# Mutating a nanobody against an anti-sigma factor antagonist

The target is an anti-sigma factor antagonist from Rhodospirillales, possibly a single domain of it.

Target sequence: MEKRGIQYRLADDGDHLTVALEGRLDFAAERQFQELLADLVVSRKRRVTFDLSGLSHIDSVGLGLLYIAREDLGKVNIALALLRPRETVLRMLELTETTKIFAITR

Starting nanobody, numbered sequentially: EVQLVESGGGLVQPGGSLRLSCAASGYFGLFRAMGWYRQAPGKGREFVAAITRTGITNYADSVKGRFTISRDNSKNTVYLQMNSLRAEDTAVYYCAAQNRYRNSDEYWGQGTQVTVSS

Predicted structure:
Amino acid sequence: MEKRGIQYRLADDGDHLTVALEGRLDFAAERQFQELLADLVVSRKRRVTFDLSGLSHIDSVGLGLLYIAREDLGKVNIALALLRPRETVLRMLELTETTKIFAITR
Amino acid sequence: EVQLVESGGGLVQPGGSLRLSCAASGYFGLFRAMGWYRQAPGKGREFVAAITRTGITNYADSVKGRFTISRDNSKNTVYLQMNSLRAEDTAVYYCAAQNRYRNSDEYWGQGTQVTVSS
């Protein structure tokens, strides 16, 4: 079965959840990402990290999804960080000055 | 209408184990999260454990390492495996579920008694 949009893996460390995102964060990923985000909002975690090292592409829709995630998780006091954006994804985050808004670790 | 039915409560000795079940009637995919709360006599209801539709779990500090929450989508059921039970775990345990599409809607079961006593 071929997966479309975005795929993810969860690493649950008690209070901290890491979500490793793989594939493309664009319009095709919107529904899957928003379902994930809704689950994260009710997860009762203190911190969530999106590991972007497996992400090959992000566009303006994907950036919007990241900003929505920051807002929604912030409303329930869950800290959001981004980890290891690469290549074109990193360039997009830098170009849009998103690196100034999120906590990012390379 | 959605109903949650708990089972598996009972009397157990300290150090023993119990497994609670919460069977959902209706559309199981309706729930974004399911979990367990407990209430001892004369105390407020407290959070025990929760699991999201995608399998993200969380536990109250008082039960971490002793209790495990899981779900079986094919049976529309959430389980709470309680190990190393202590007297202070004695309470009525309630299953609760949150609506996937209307986050303000909550559903509660009737409760099942767990008593840990010699």

Every structure and binding outcome here comes from computation rather than experiment.

## I56V

Q: What happens when the binder's I56, in CDR2, shortens to valine?

A: The prediction holds level, so the starting design remains the reference. Isoleucine rests against target L10 and L17, while valine keeps only L17. Neighbouring CDR2 contacts shift with no net benefit.

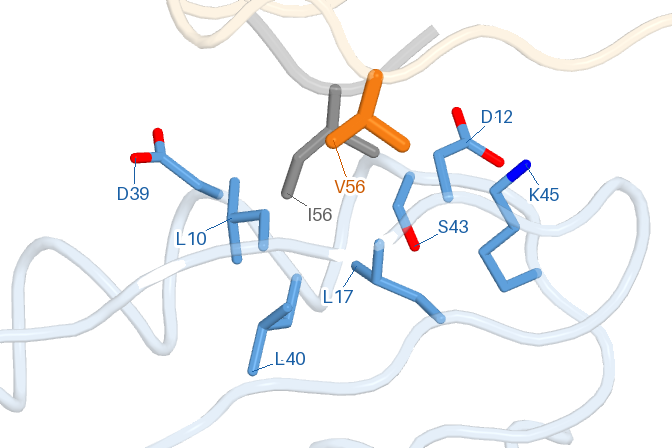
I56V, with the old side chain gray, the new one orange, and target residues including L10 and L17 blue. Throughout, dashed lines are the polar contacts of just the one model drawn; some don't hold up in repeat predictions, and the text doesn't count them.

## R32K, A33L, R53L and T57I

Q: How do R32K and A33L in CDR1 fare alongside R53L and T57I in CDR2?

A: This mutant underperforms in silico. In the reference, binder R32 forms salt bridges with target E35 and D39, and binder R53 with E35. Removing positive charge may hurt, but the mutant cannot be placed reliably, and no single mutation can be blamed.

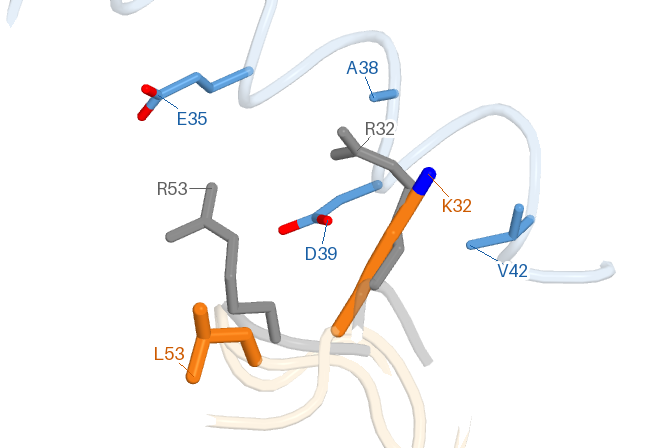
R32K and R53L beside target E35, A38, D39 and V42.

## A33I

Q: What does enlarging CDR1's A33 to isoleucine do?

A: The predicted result is a tie, and alanine stays. A glancing contact with target V42 becomes real packing, while binder R100 loses its salt bridge to target E35, perhaps offsetting it.

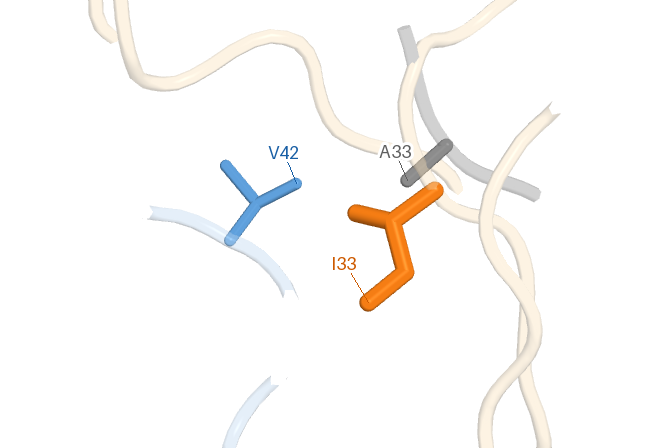
A33I beside target V42.

## T54D

Q: What if CDR2's T54 becomes aspartate?

A: A predicted loss follows. Threonine hydrogen-bonds to target D39, whereas the mutant has no dependable pose. Repulsion between neighbouring carboxylates is a plausible cause.

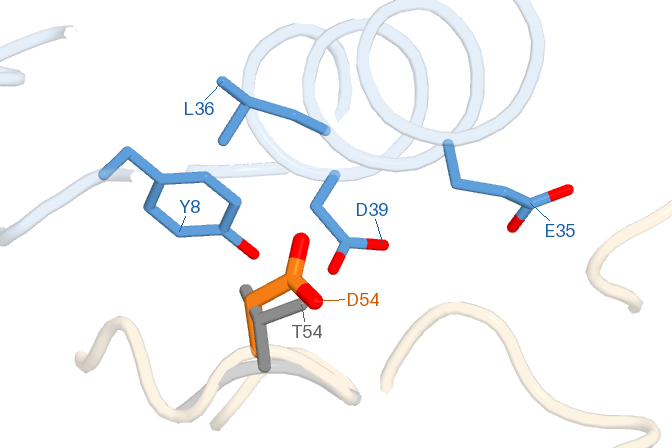
T54D overlaid on the reference pose, near target Y8, E35 and D39.

## R32K, A33M, T52F and R53Q

Q: What comes of combining R32K and A33M in CDR1 with T52F and R53Q in CDR2?

A: The combination is a predicted loss. It replaces both arginines facing target E35, along with the threonine lying against target D39. Its placement is uncertain, and the individual effects cannot be separated.

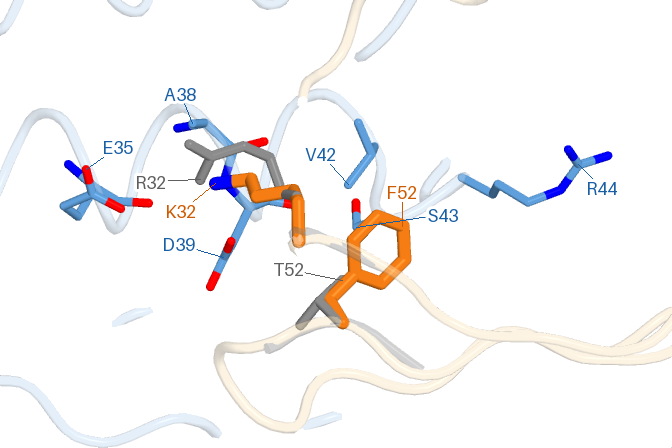
R32K and T52F overlaid on the reference pose, near target E35, D39 and V42.

## T52N

Q: How does asparagine compare with threonine at CDR2 position 52?

A: It underperforms in silico. Threonine sits against target D39, and the longer, more polar amide may fit poorly there, though no trustworthy pose confirms this.

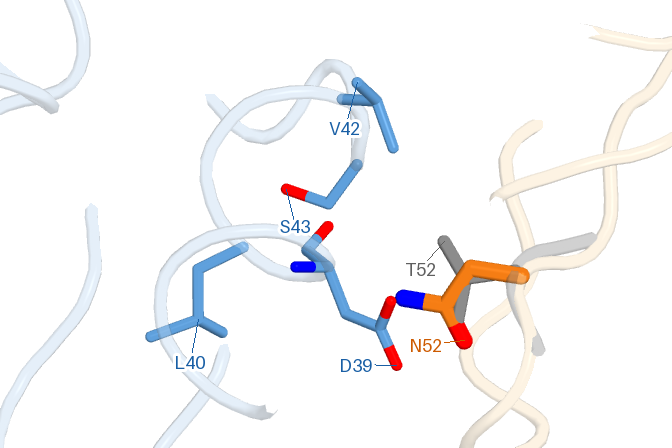
T52N overlaid on the reference pose, near target D39, V42 and S43.

## R102D

Q: What follows from reversing a CDR3 charge with R102D?

A: It brings a predicted gain and becomes the reference. Neither side chain touches the target consistently. Elsewhere, binder A33 and T52 gain packing against target V42, while binder R32 loses it and binder T54 loosens from target D39. The effect may be indirect, as the contacts offer no clear explanation.

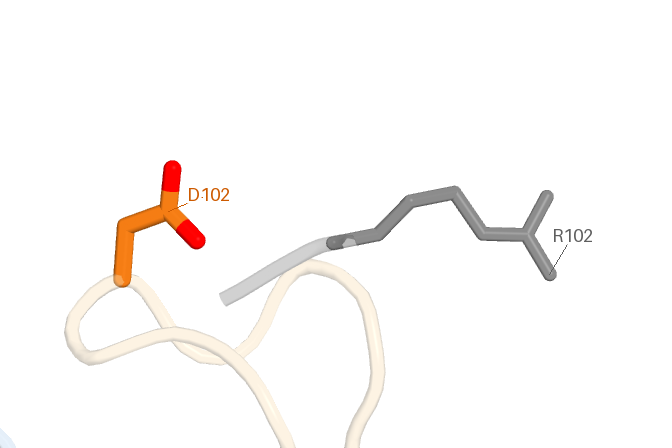
R102D, with the earlier binder overlaid on the mutant's pose and no target residue close enough to draw.

## T54S, Q98I, R100G and E106D

Q: What if T54S in CDR2 accompanies Q98I, R100G and E106D in CDR3?

A: The prediction is essentially unchanged, and the set is not kept. Binder S54 hydrogen-bonds to target D39, which the reference's threonine only grazes, but binder R53 loses its salt bridge to D39. Binder position 98 eases away from target V42, and positions 100 and 106 remain peripheral.

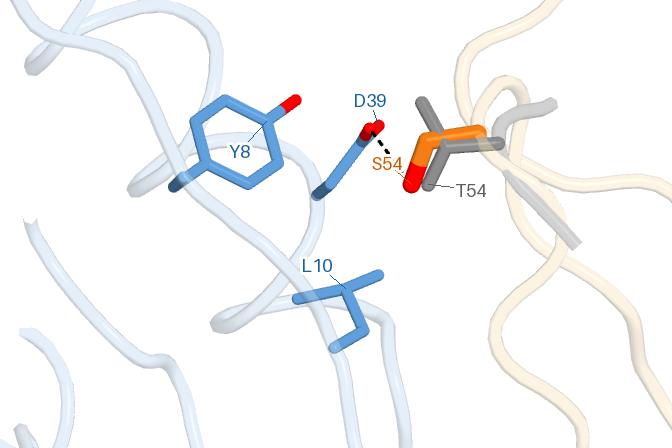
T54S beside target Y8, L10 and D39.

## T52F

Q: What does T52F do in CDR2 as a single mutation?

A: The predicted loss is large. Threonine nestles against target V42 and S43, where an aromatic ring probably lacks room. No convincing arrangement emerges for the mutant.

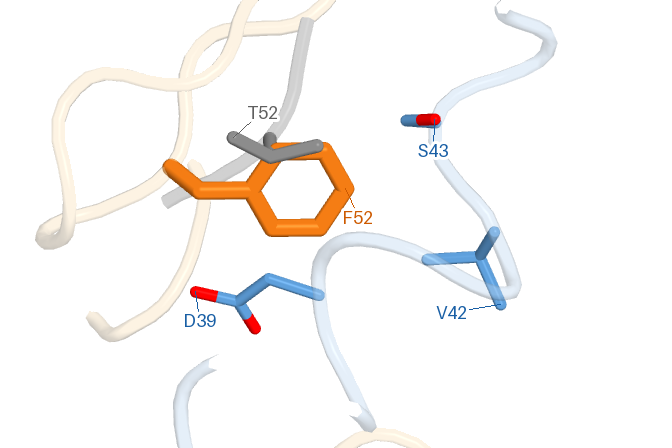
T52F beside target D39, V42 and S43.

## R53P

Q: How does CDR2 respond when R53 becomes proline?

A: The mutant underperforms in silico. Arginine's salt bridges to target E35 and D39 disappear, leaving proline just brushing D39. Binder R32 also loses its bridges to both acids, and new hydrogen bonds from binder T54 apparently cannot compensate.

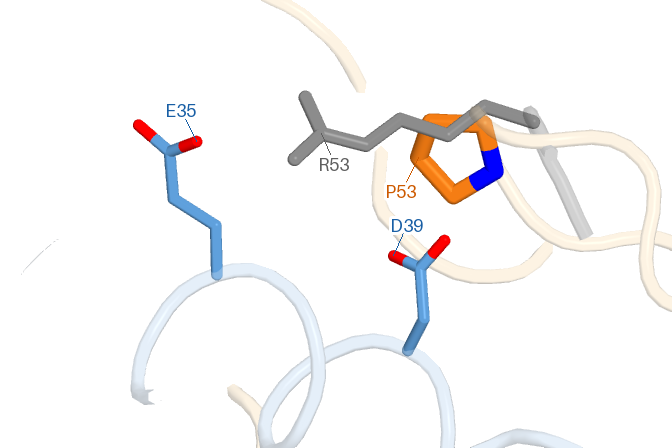
R53P beside target E35 and D39.

## T54G

Q: What happens when T54G removes this CDR2 side chain altogether?

A: A large predicted gain makes this the new reference. Where threonine only skims the target, glycine makes a backbone hydrogen bond to target D39. Binder T52 also gains a hydrogen bond to D39, although binder R53 gives up its bridge to that acid. Glycine's small size and flexibility may let the loop settle more comfortably.

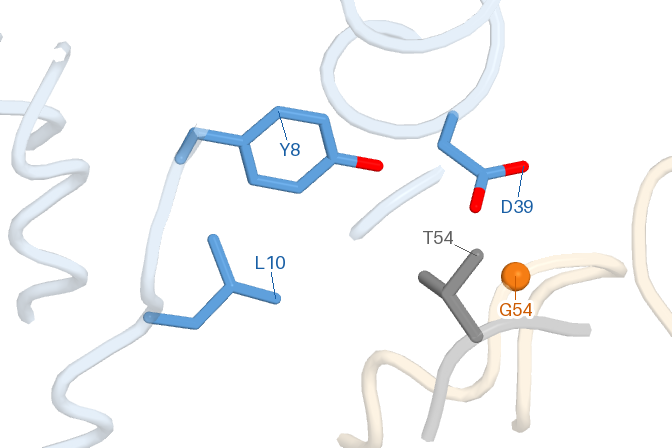
T54G beside target Y8, L10 and D39.

## N58D

Q: What is the effect of N58D, an amide-to-acid swap in CDR2?

A: It underperforms badly in silico. Asparagine lies against target R44 and hydrogen-bonds to its backbone. The mutant's position is unresolved, but aspartate lacks the amide's hydrogen-bond donor, which may matter more than attraction to the arginine.

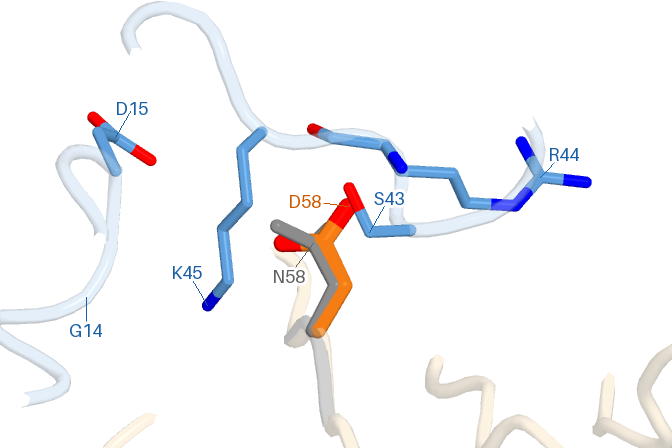
N58D overlaid on the reference pose, near target D15, R44 and K45.

## R100G

Q: Taken alone, what does R100G do in CDR3?

A: It makes little predicted difference, and the reference stands. Both residues have only marginal contact with target V42, suggesting that the arginine contributes little here.

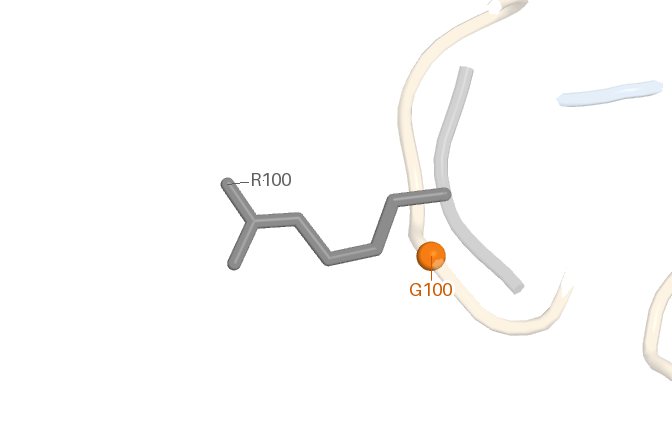
R100G, with no target residue close enough to draw.

## N99V, R100G, Y101K and N103S

Q: How does CDR3 fare with N99V, R100G, Y101K and N103S together?

A: The mutant outperforms the reference in silico and replaces it. Binder Y101 hardly reaches the target, whereas K101 lies along target A38 and V41 and forms a salt bridge with target D72. Lysine's hydrocarbon stem and charged tip suit that surface. The other mutated positions make little or no contact, but the gain belongs to the set, since Y101K is never isolated.

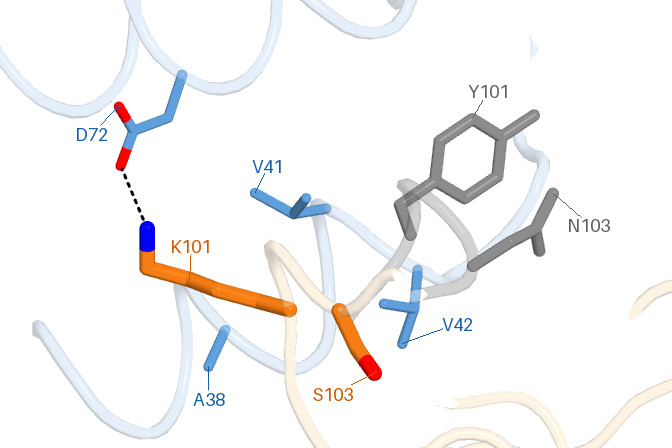
Y101K and N103S near target A38, V41 and D72, with the earlier binder overlaid on the mutant's pose.

## T52D

Q: What if CDR2's T52 becomes aspartate?

A: The result is a steep predicted loss. Threonine hydrogen-bonds to target D39 and fits against target V42 and S43. Aspartate would probably repel D39 and pack poorly, though the modelled complex is too uncertain to show it.

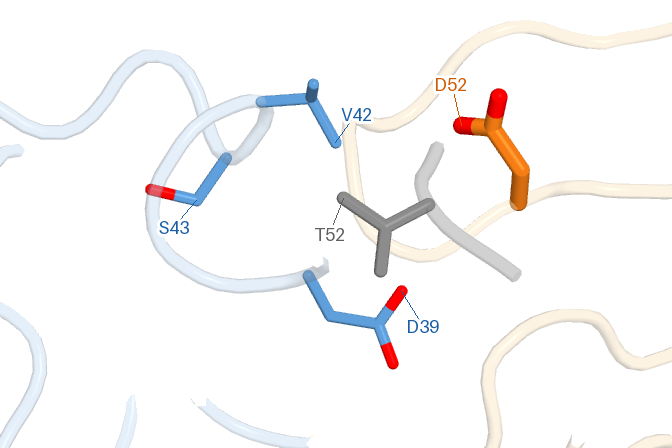
T52D beside target D39, V42 and S43.

## I56A

Q: What comes of trimming CDR2's I56 to alanine?

A: This mutant underperforms by a wide margin in silico and finds no reliable placement. Isoleucine covers target L10, L17 and D39. Since valine is tolerated in the starting design, alanine may simply leave too little hydrophobic bulk.

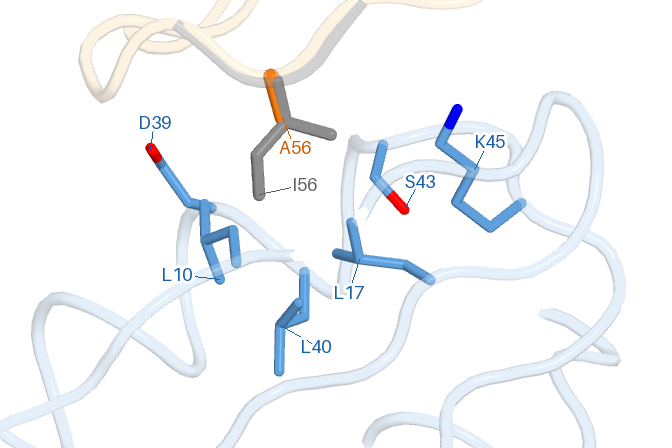
I56A overlaid on the reference pose, near target L10, L17 and D39.

## The resulting design

The best design carries T54G, N99V, R100G, Y101K, R102D and N103S. It far outperforms the start in silico, with a confidently predicted interface.

Final sequence: EVQLVESGGGLVQPGGSLRLSCAASGYFGLFRAMGWYRQAPGKGREFVAAITRGGITNYADSVKGRFTISRDNSKNTVYLQMNSLRAEDTAVYYCAAQVGKDSSDEYWGQGTQVTVSS

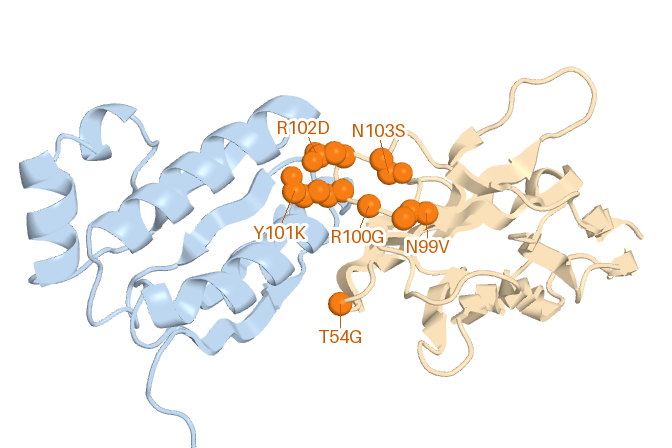
The final complex, with the target pale blue, the binder pale orange and side chains that differ from the start as orange spheres.

## What this target wants

The predictions favor positive charges and hydrogen-bond donors facing the target's acidic helix. Binder R32 pairs with target E35 and D39, and binder R53 with E35. A compact threonine at binder position 52 and a glycine backbone at 54 both hydrogen-bond to D39.

Nearby, they favor a branched hydrophobic residue at binder position 56 against target L10 and L17, and an amide at 58 for the backbone of target R44. The preferred CDR3 has a lysine at 101 reaching target D72, supported only as part of a set, and an aspartate at 102 whose benefit is unexplained.

The predictions argue against acids at binder positions 52, 54 and 58, larger side chains at 52, proline at 53 and alanine at 56.